Interviewer: The target is a Uma2 family endonuclease from an Anaerolineae bacterium: MDTPTTQEKFISADAFWELMQTPEYADRDVELLNGVIIERGEFSMSRPAALHGVVAASITHYLFGFVKSEDSGFVTIESGYILLVNPDGQDTVVGPDVAFIRRERLPDGLPAGHIPMPPDFAVEISSPNDTIHKISEKVAAYLKAGTAIVWVVNPDFQTVTVHYPGTIAAYDINGVLDGGDVLPGFTLPVRDIFPA

The starting minibinder is: MDDEDELLEIQALISLFFDYMANGGDGGVDEFIEYVEELDKDDLEGFSEEFEEQKESYLEKYSDKYSDEKKEKLEEQFEKIEEFLEEKLEEE

Folding the sequences together gives this model.
């Protein structure tokens, strides 16, 4: 098993995929930001795992139902997306909690490894291990790469902040989210995301 | 990170701070201050300009939804932040 050691500062997307296949990384929840491996707090002693999971499941349920009925693409959960590949090896690979990518962008179907482009739509569900800074860095990475819509869902506040390039909208429990041009006709009341 | 990447991150970050200030009590101000303390002066000037632009837009869109009590609390939080930013900009 081969671990890159000669260019310690930055890890490429290809090298990152290989590391993920090793026993050392198989159980770790990590992402690659500008060539640096970032932990997602996989071994926290305290986690709102139940609420986070319920929220992810609810969003996936509604999104998948819509996407399947339209046959418009793929819905993924925690799958890796390569957002950026640089000649200097400062690559970025993220695993959004929920994401959507249009079918025509993957004409040969799903790849064997990470999806080699940004999703069209991504959902990040905040947890106590995430700082505002860490979340905003990921949002910027998605938008720079070409993701059209990013939802940041805060389960504790029951809010959703919707990020578009150049425009941001905030929604509380009374709001209704929509898929914009990416998922035309998709709507989701914010209250339906959270358990009753 | 180039200037356009930095702007996207700053915009997202300020929006998330506003969500925390509206819903998370005093914790949002503390996290804001911790972030701002790490900025150099050029970044701080750009951050401060973006903060004021988003604050004005946010208050226009959302202040009518809030009780008088919540509006007063938000205004106090914004004042604390603005005083902190002004002090940091004057340090150099």

Designer: Every structure and binding outcome discussed here is computed, not measured.

Interviewer: What does D5E/L8Y/K61Q do to the binder?

Designer: Predicted affinity rises, and this becomes the working design. In helix 1, Y8 keeps the leucine's contacts with target L143 and K144 and extends to A140 and P165, plausibly because the ring covers more surface. E5 gives up the salt bridge to K144, but binder D2 and E4 now pair with that lysine. Q61 makes no lasting contact. No single mutation can take the credit.

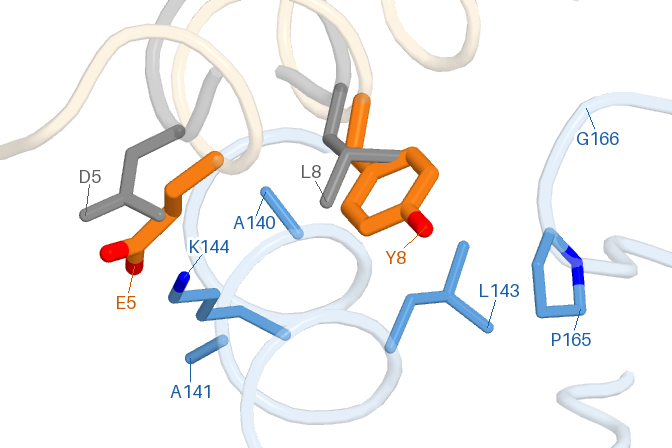
L8Y and D5E near target A140, L143, K144 and P165, with old side chains gray, new ones orange and target residues blue. Each close-up shows one of several predicted models, with close polar atoms joined by dashes; a bond that most other predictions lack is treated as absent in the text.

Interviewer: And Q54R, in helix 3?

Designer: Predicted binding is unchanged. The glutamine has no stable hold on the target, and arginine only grazes target G166 and I168, apparently too lightly to matter. Q54 stays.

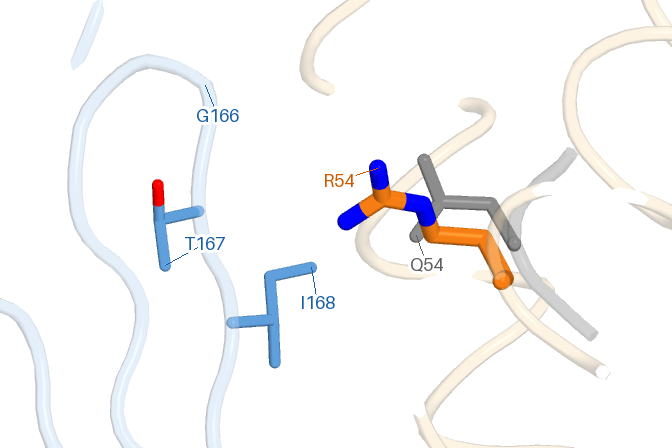
Q54R with target G166, T167 and I168.

Interviewer: What about F17H?

Designer: The score is about level, so F17 remains. Both rings rest against target I132, which suggests that this helix 1 position tolerates some polarity.

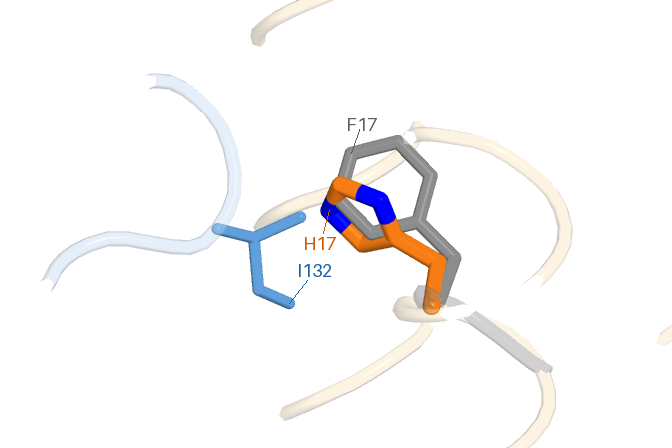
F17H beside target I132.

Interviewer: How does E5Y fare?

Designer: The predicted effect is neutral. Glutamate lies against target A140 and K144. Tyrosine keeps A140, exchanges K144 for A141 and hydrogen-bonds to the backbone of E137. That looks like an even trade, and E5 stays.

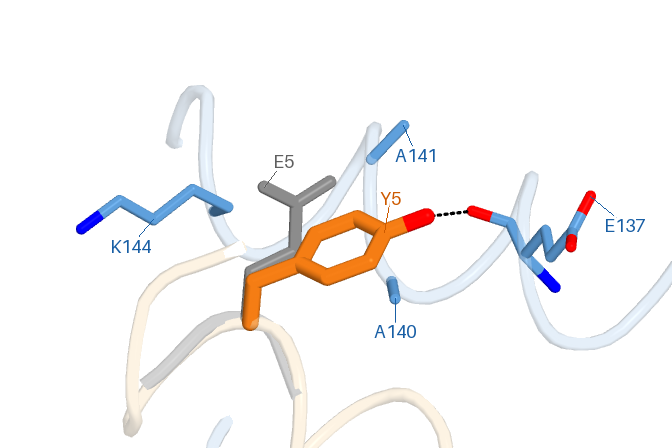
E5Y with target E137, A140, A141 and K144.

Interviewer: What happens with E9V?

Designer: Predicted affinity holds steady. Binder E9, in helix 1, touches target S136 and E137, putting two negative charges close together. Valine removes that pairing and contacts E137 and A140, yet brings no net benefit, so it is not kept.

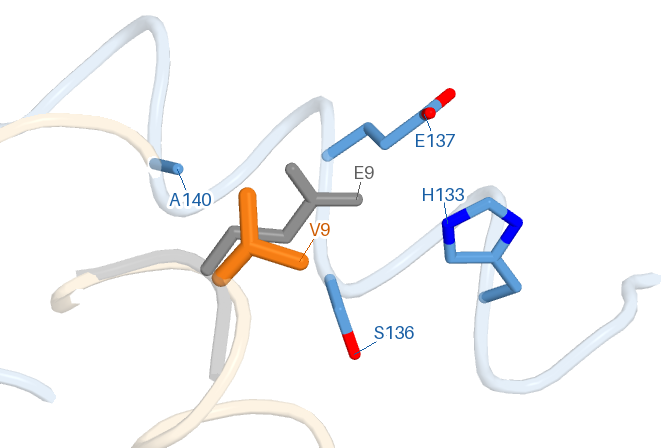
E9V with target H133, S136, E137 and A140.

Interviewer: And E9R/Q11S/A12N together?

Designer: That candidate is expected to be a much weaker binder and is dropped. R9 lies against target E137 and A140, while S11, like the glutamine, only brushes the target. N12 keeps the alanine's contacts with target S136 and V139 and adds a hydrogen bond to H163, but binder E5 loses A140. Crowding at position 12 is one possibility, though these mutations cannot be separated here.

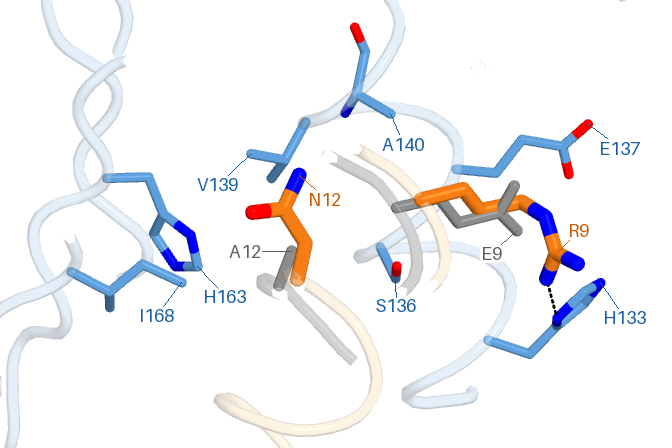
A12N and E9R with target S136, E137, V139, A140 and H163.

Interviewer: What does N23K do?

Designer: Predicted binding is reduced, so N23 stays. The asparagine sits against target F157; lysine keeps that contact and also reaches T159. The contacts do not explain the loss.

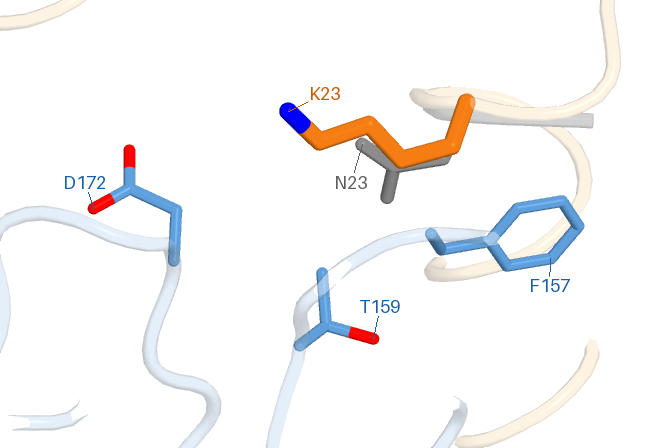
N23K near target F157, T159 and D172.

Interviewer: How about L16A?

Designer: Predicted affinity falls sharply, and the binder can no longer be placed on the target with confidence. From helix 1, L16 nestles among target I132, I135 and V152. Alanine is presumably too short to fill this hydrophobic patch, so leucine is retained.

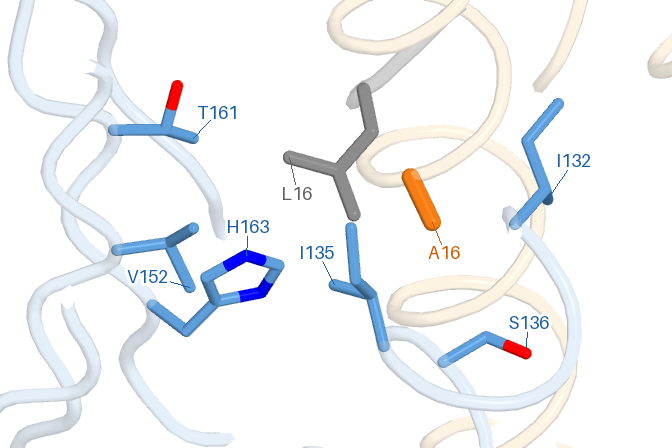
L16A with target I132, I135, S136 and V152.

Interviewer: What comes of F17L?

Designer: Predicted binding is essentially the same, and F17 stays. Leucine only skims target I132, where phenylalanine sits firmly. Taken with the histidine result, this suggests that the contact contributes little.

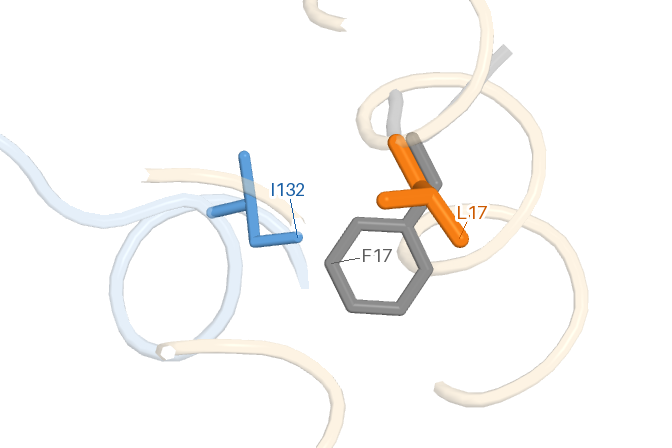
F17L beside target I132.

Interviewer: And the combination E9K/A12R/F17Y?

Designer: The predicted effect is strongly negative, and the candidate is discarded. No reliable binding arrangement emerges, so there are no new contacts to interpret. Other replacements at binder positions 9 and 17 are tolerated alone, which makes me suspect the long arginine, placed where alanine fits against target S136 and V139. That remains an inference.

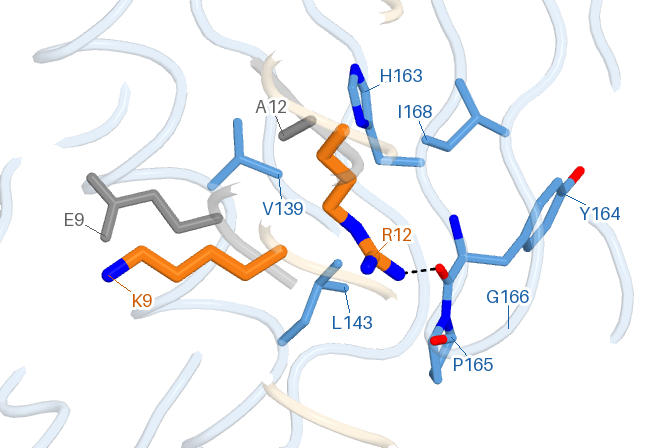
A12R and E9K, with target V139, L143, H163 and I168 among the residues drawn.

Interviewer: What does Y62M do in helix 3?

Designer: Predicted binding is improved, and M62 joins the working design. Tyrosine touches target A170 and hydrogen-bonds to its backbone; methionine keeps only the packing. Meanwhile, binder Q61 gains a hydrogen bond to the backbone of target I168, and binder L13 contacts target H133. The flexible side chain may let helix 3 settle more comfortably, but both gains also appear in neutral candidates, so the cause is uncertain.

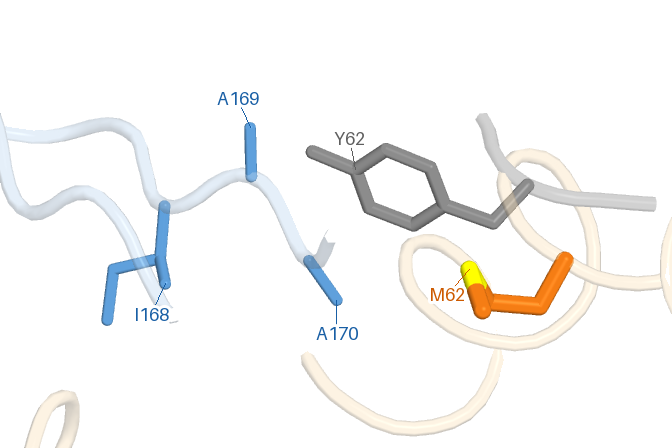
Y62M with target I168, A169 and A170.

Interviewer: How does L13Y/L16K/Q61K compare?

Designer: It is inferior by the score and is set aside. Y13 keeps the leucine's contacts with target I132 and H133 and adds S136. K16 retains target V152 and reaches T161, but loses I132, I135 and S136. K61 keeps the hydrogen bond to the target backbone at A170 but not at I168, and binder Y58 and M62 come away from A170. A charge in the hydrophobic patch is a likely cost, though the helix 3 losses could matter too.

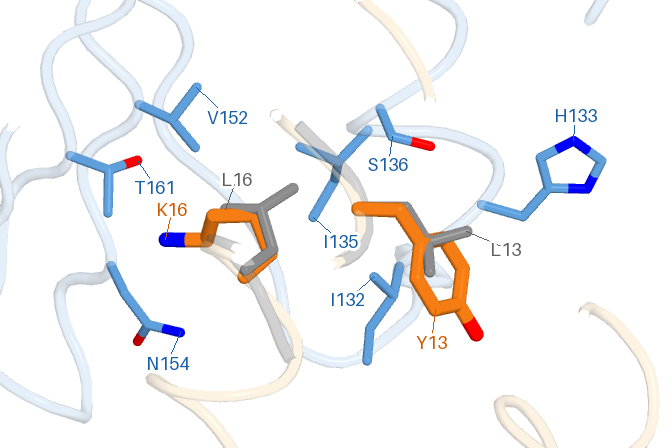
L16K and L13Y with target I132, H133, I135, S136, V152 and T161.

Interviewer: What about E9L?

Designer: Predicted affinity barely moves, so E9 stays. In the current working design, the glutamate hydrogen-bonds to target H133 while sitting near the like-charged E137. Leucine still touches S136 and E137 but sheds both the bond and the charge. Those effects may cancel; as with valine, a nonpolar side chain offers no advantage.

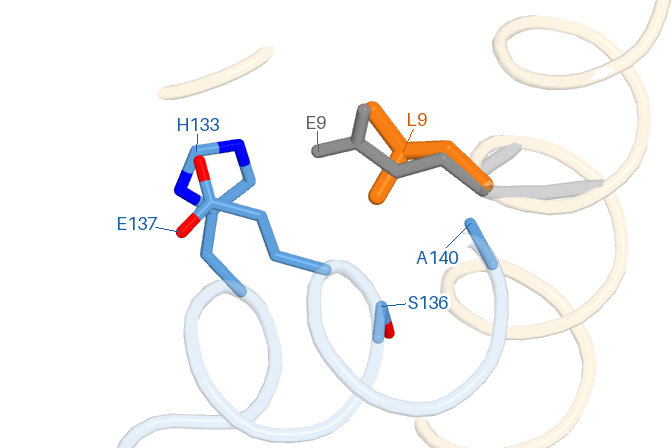
E9L with target H133, S136, E137 and A140.

Interviewer: And E31D, in helix 2?

Designer: Predicted binding is unchanged, and E31 is kept. Either acid lies against target T131 and I132 and hydrogen-bonds to the I132 backbone, so the shorter one seems to reach well enough.

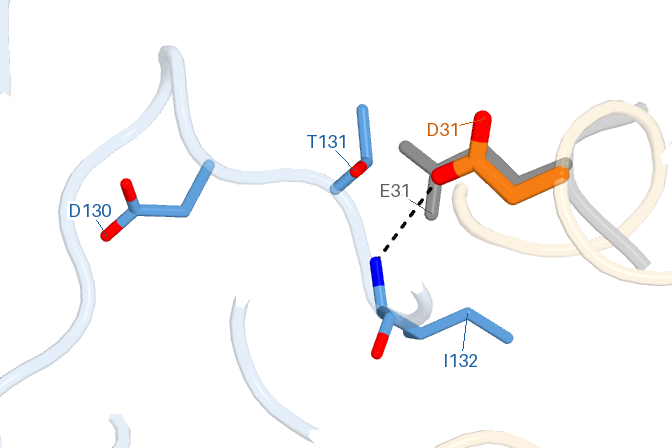
E31D with target D130, T131 and I132.

Interviewer: What happens with A12H?

Designer: It is far inferior by the score, so A12 stays. Histidine leaves the alanine's place against target S136 and V139 for L143, H163 and I168, hydrogen-bonding to H163 and the Y164 backbone. Binder E5 and Y8 lose target A140, and binder D2 loses its salt bridge to K144. The ring probably displaces the start of helix 1. This mutation stands alone, and it supports crowding as the explanation for the asparagine and arginine candidates too.

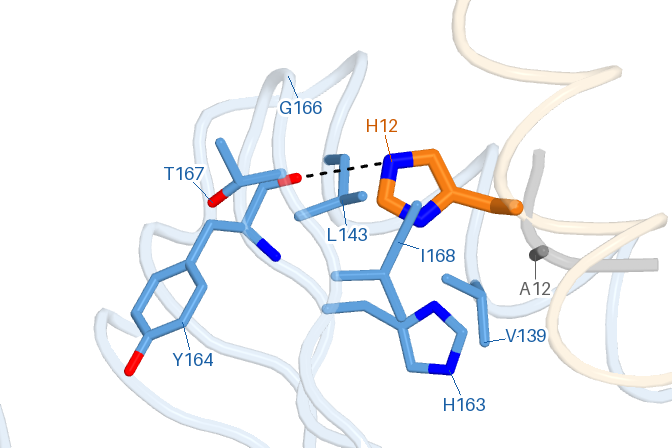
A12H with target V139, L143, H163, Y164 and I168.

Interviewer: Which design comes out best overall?

Designer: The one carrying D5E/L8Y/K61Q/Y62M. It is expected to be a much stronger binder than the starting design, and its interface is predicted with confidence. Its sequence is: MDDEEELYEIQALISLFFDYMANGGDGGVDEFIEYVEELDKDDLEGFSEEFEEQKESYLEQMSDKYSDEKKEKLEEQFEKIEEFLEEKLEEE

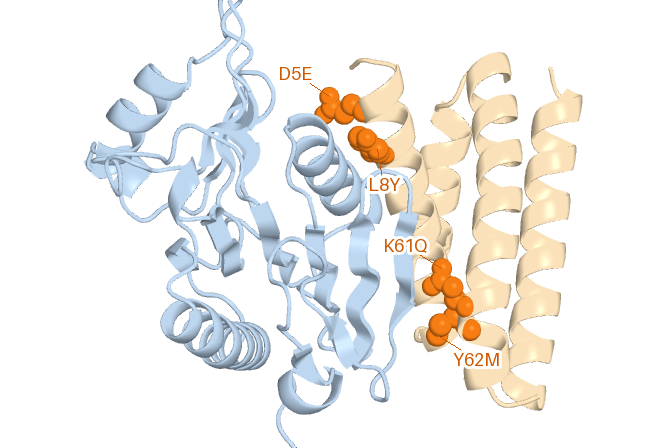
The final complex, with the target pale blue, the binder pale orange and side chains that differ from the start shown as orange spheres.

Interviewer: What does this target want from a binder?

Designer: The predictions favor an interface carried by helix 1, with a small alanine at binder position 12 against target S136 and V139, and a sizeable hydrophobic leucine at 16 against I132, I135 and V152. They favor Y8 over target L143 and P165, with acidic binder residues near K144, although Y8 and E5 arrive together with Q61. In helix 3, they prefer methionine to tyrosine at 62, against target A170, with Q61 bonding to the nearby target backbone.

Binder positions 5, 9, 17, 31 and 54 tolerate the single replacements tried, without a predicted gain. The predictions argue against enlarging position 12, shrinking 16, or placing lysine at 23 and probably at 16. An added hydrogen bond is not enough if the rest of the helix loses its fit.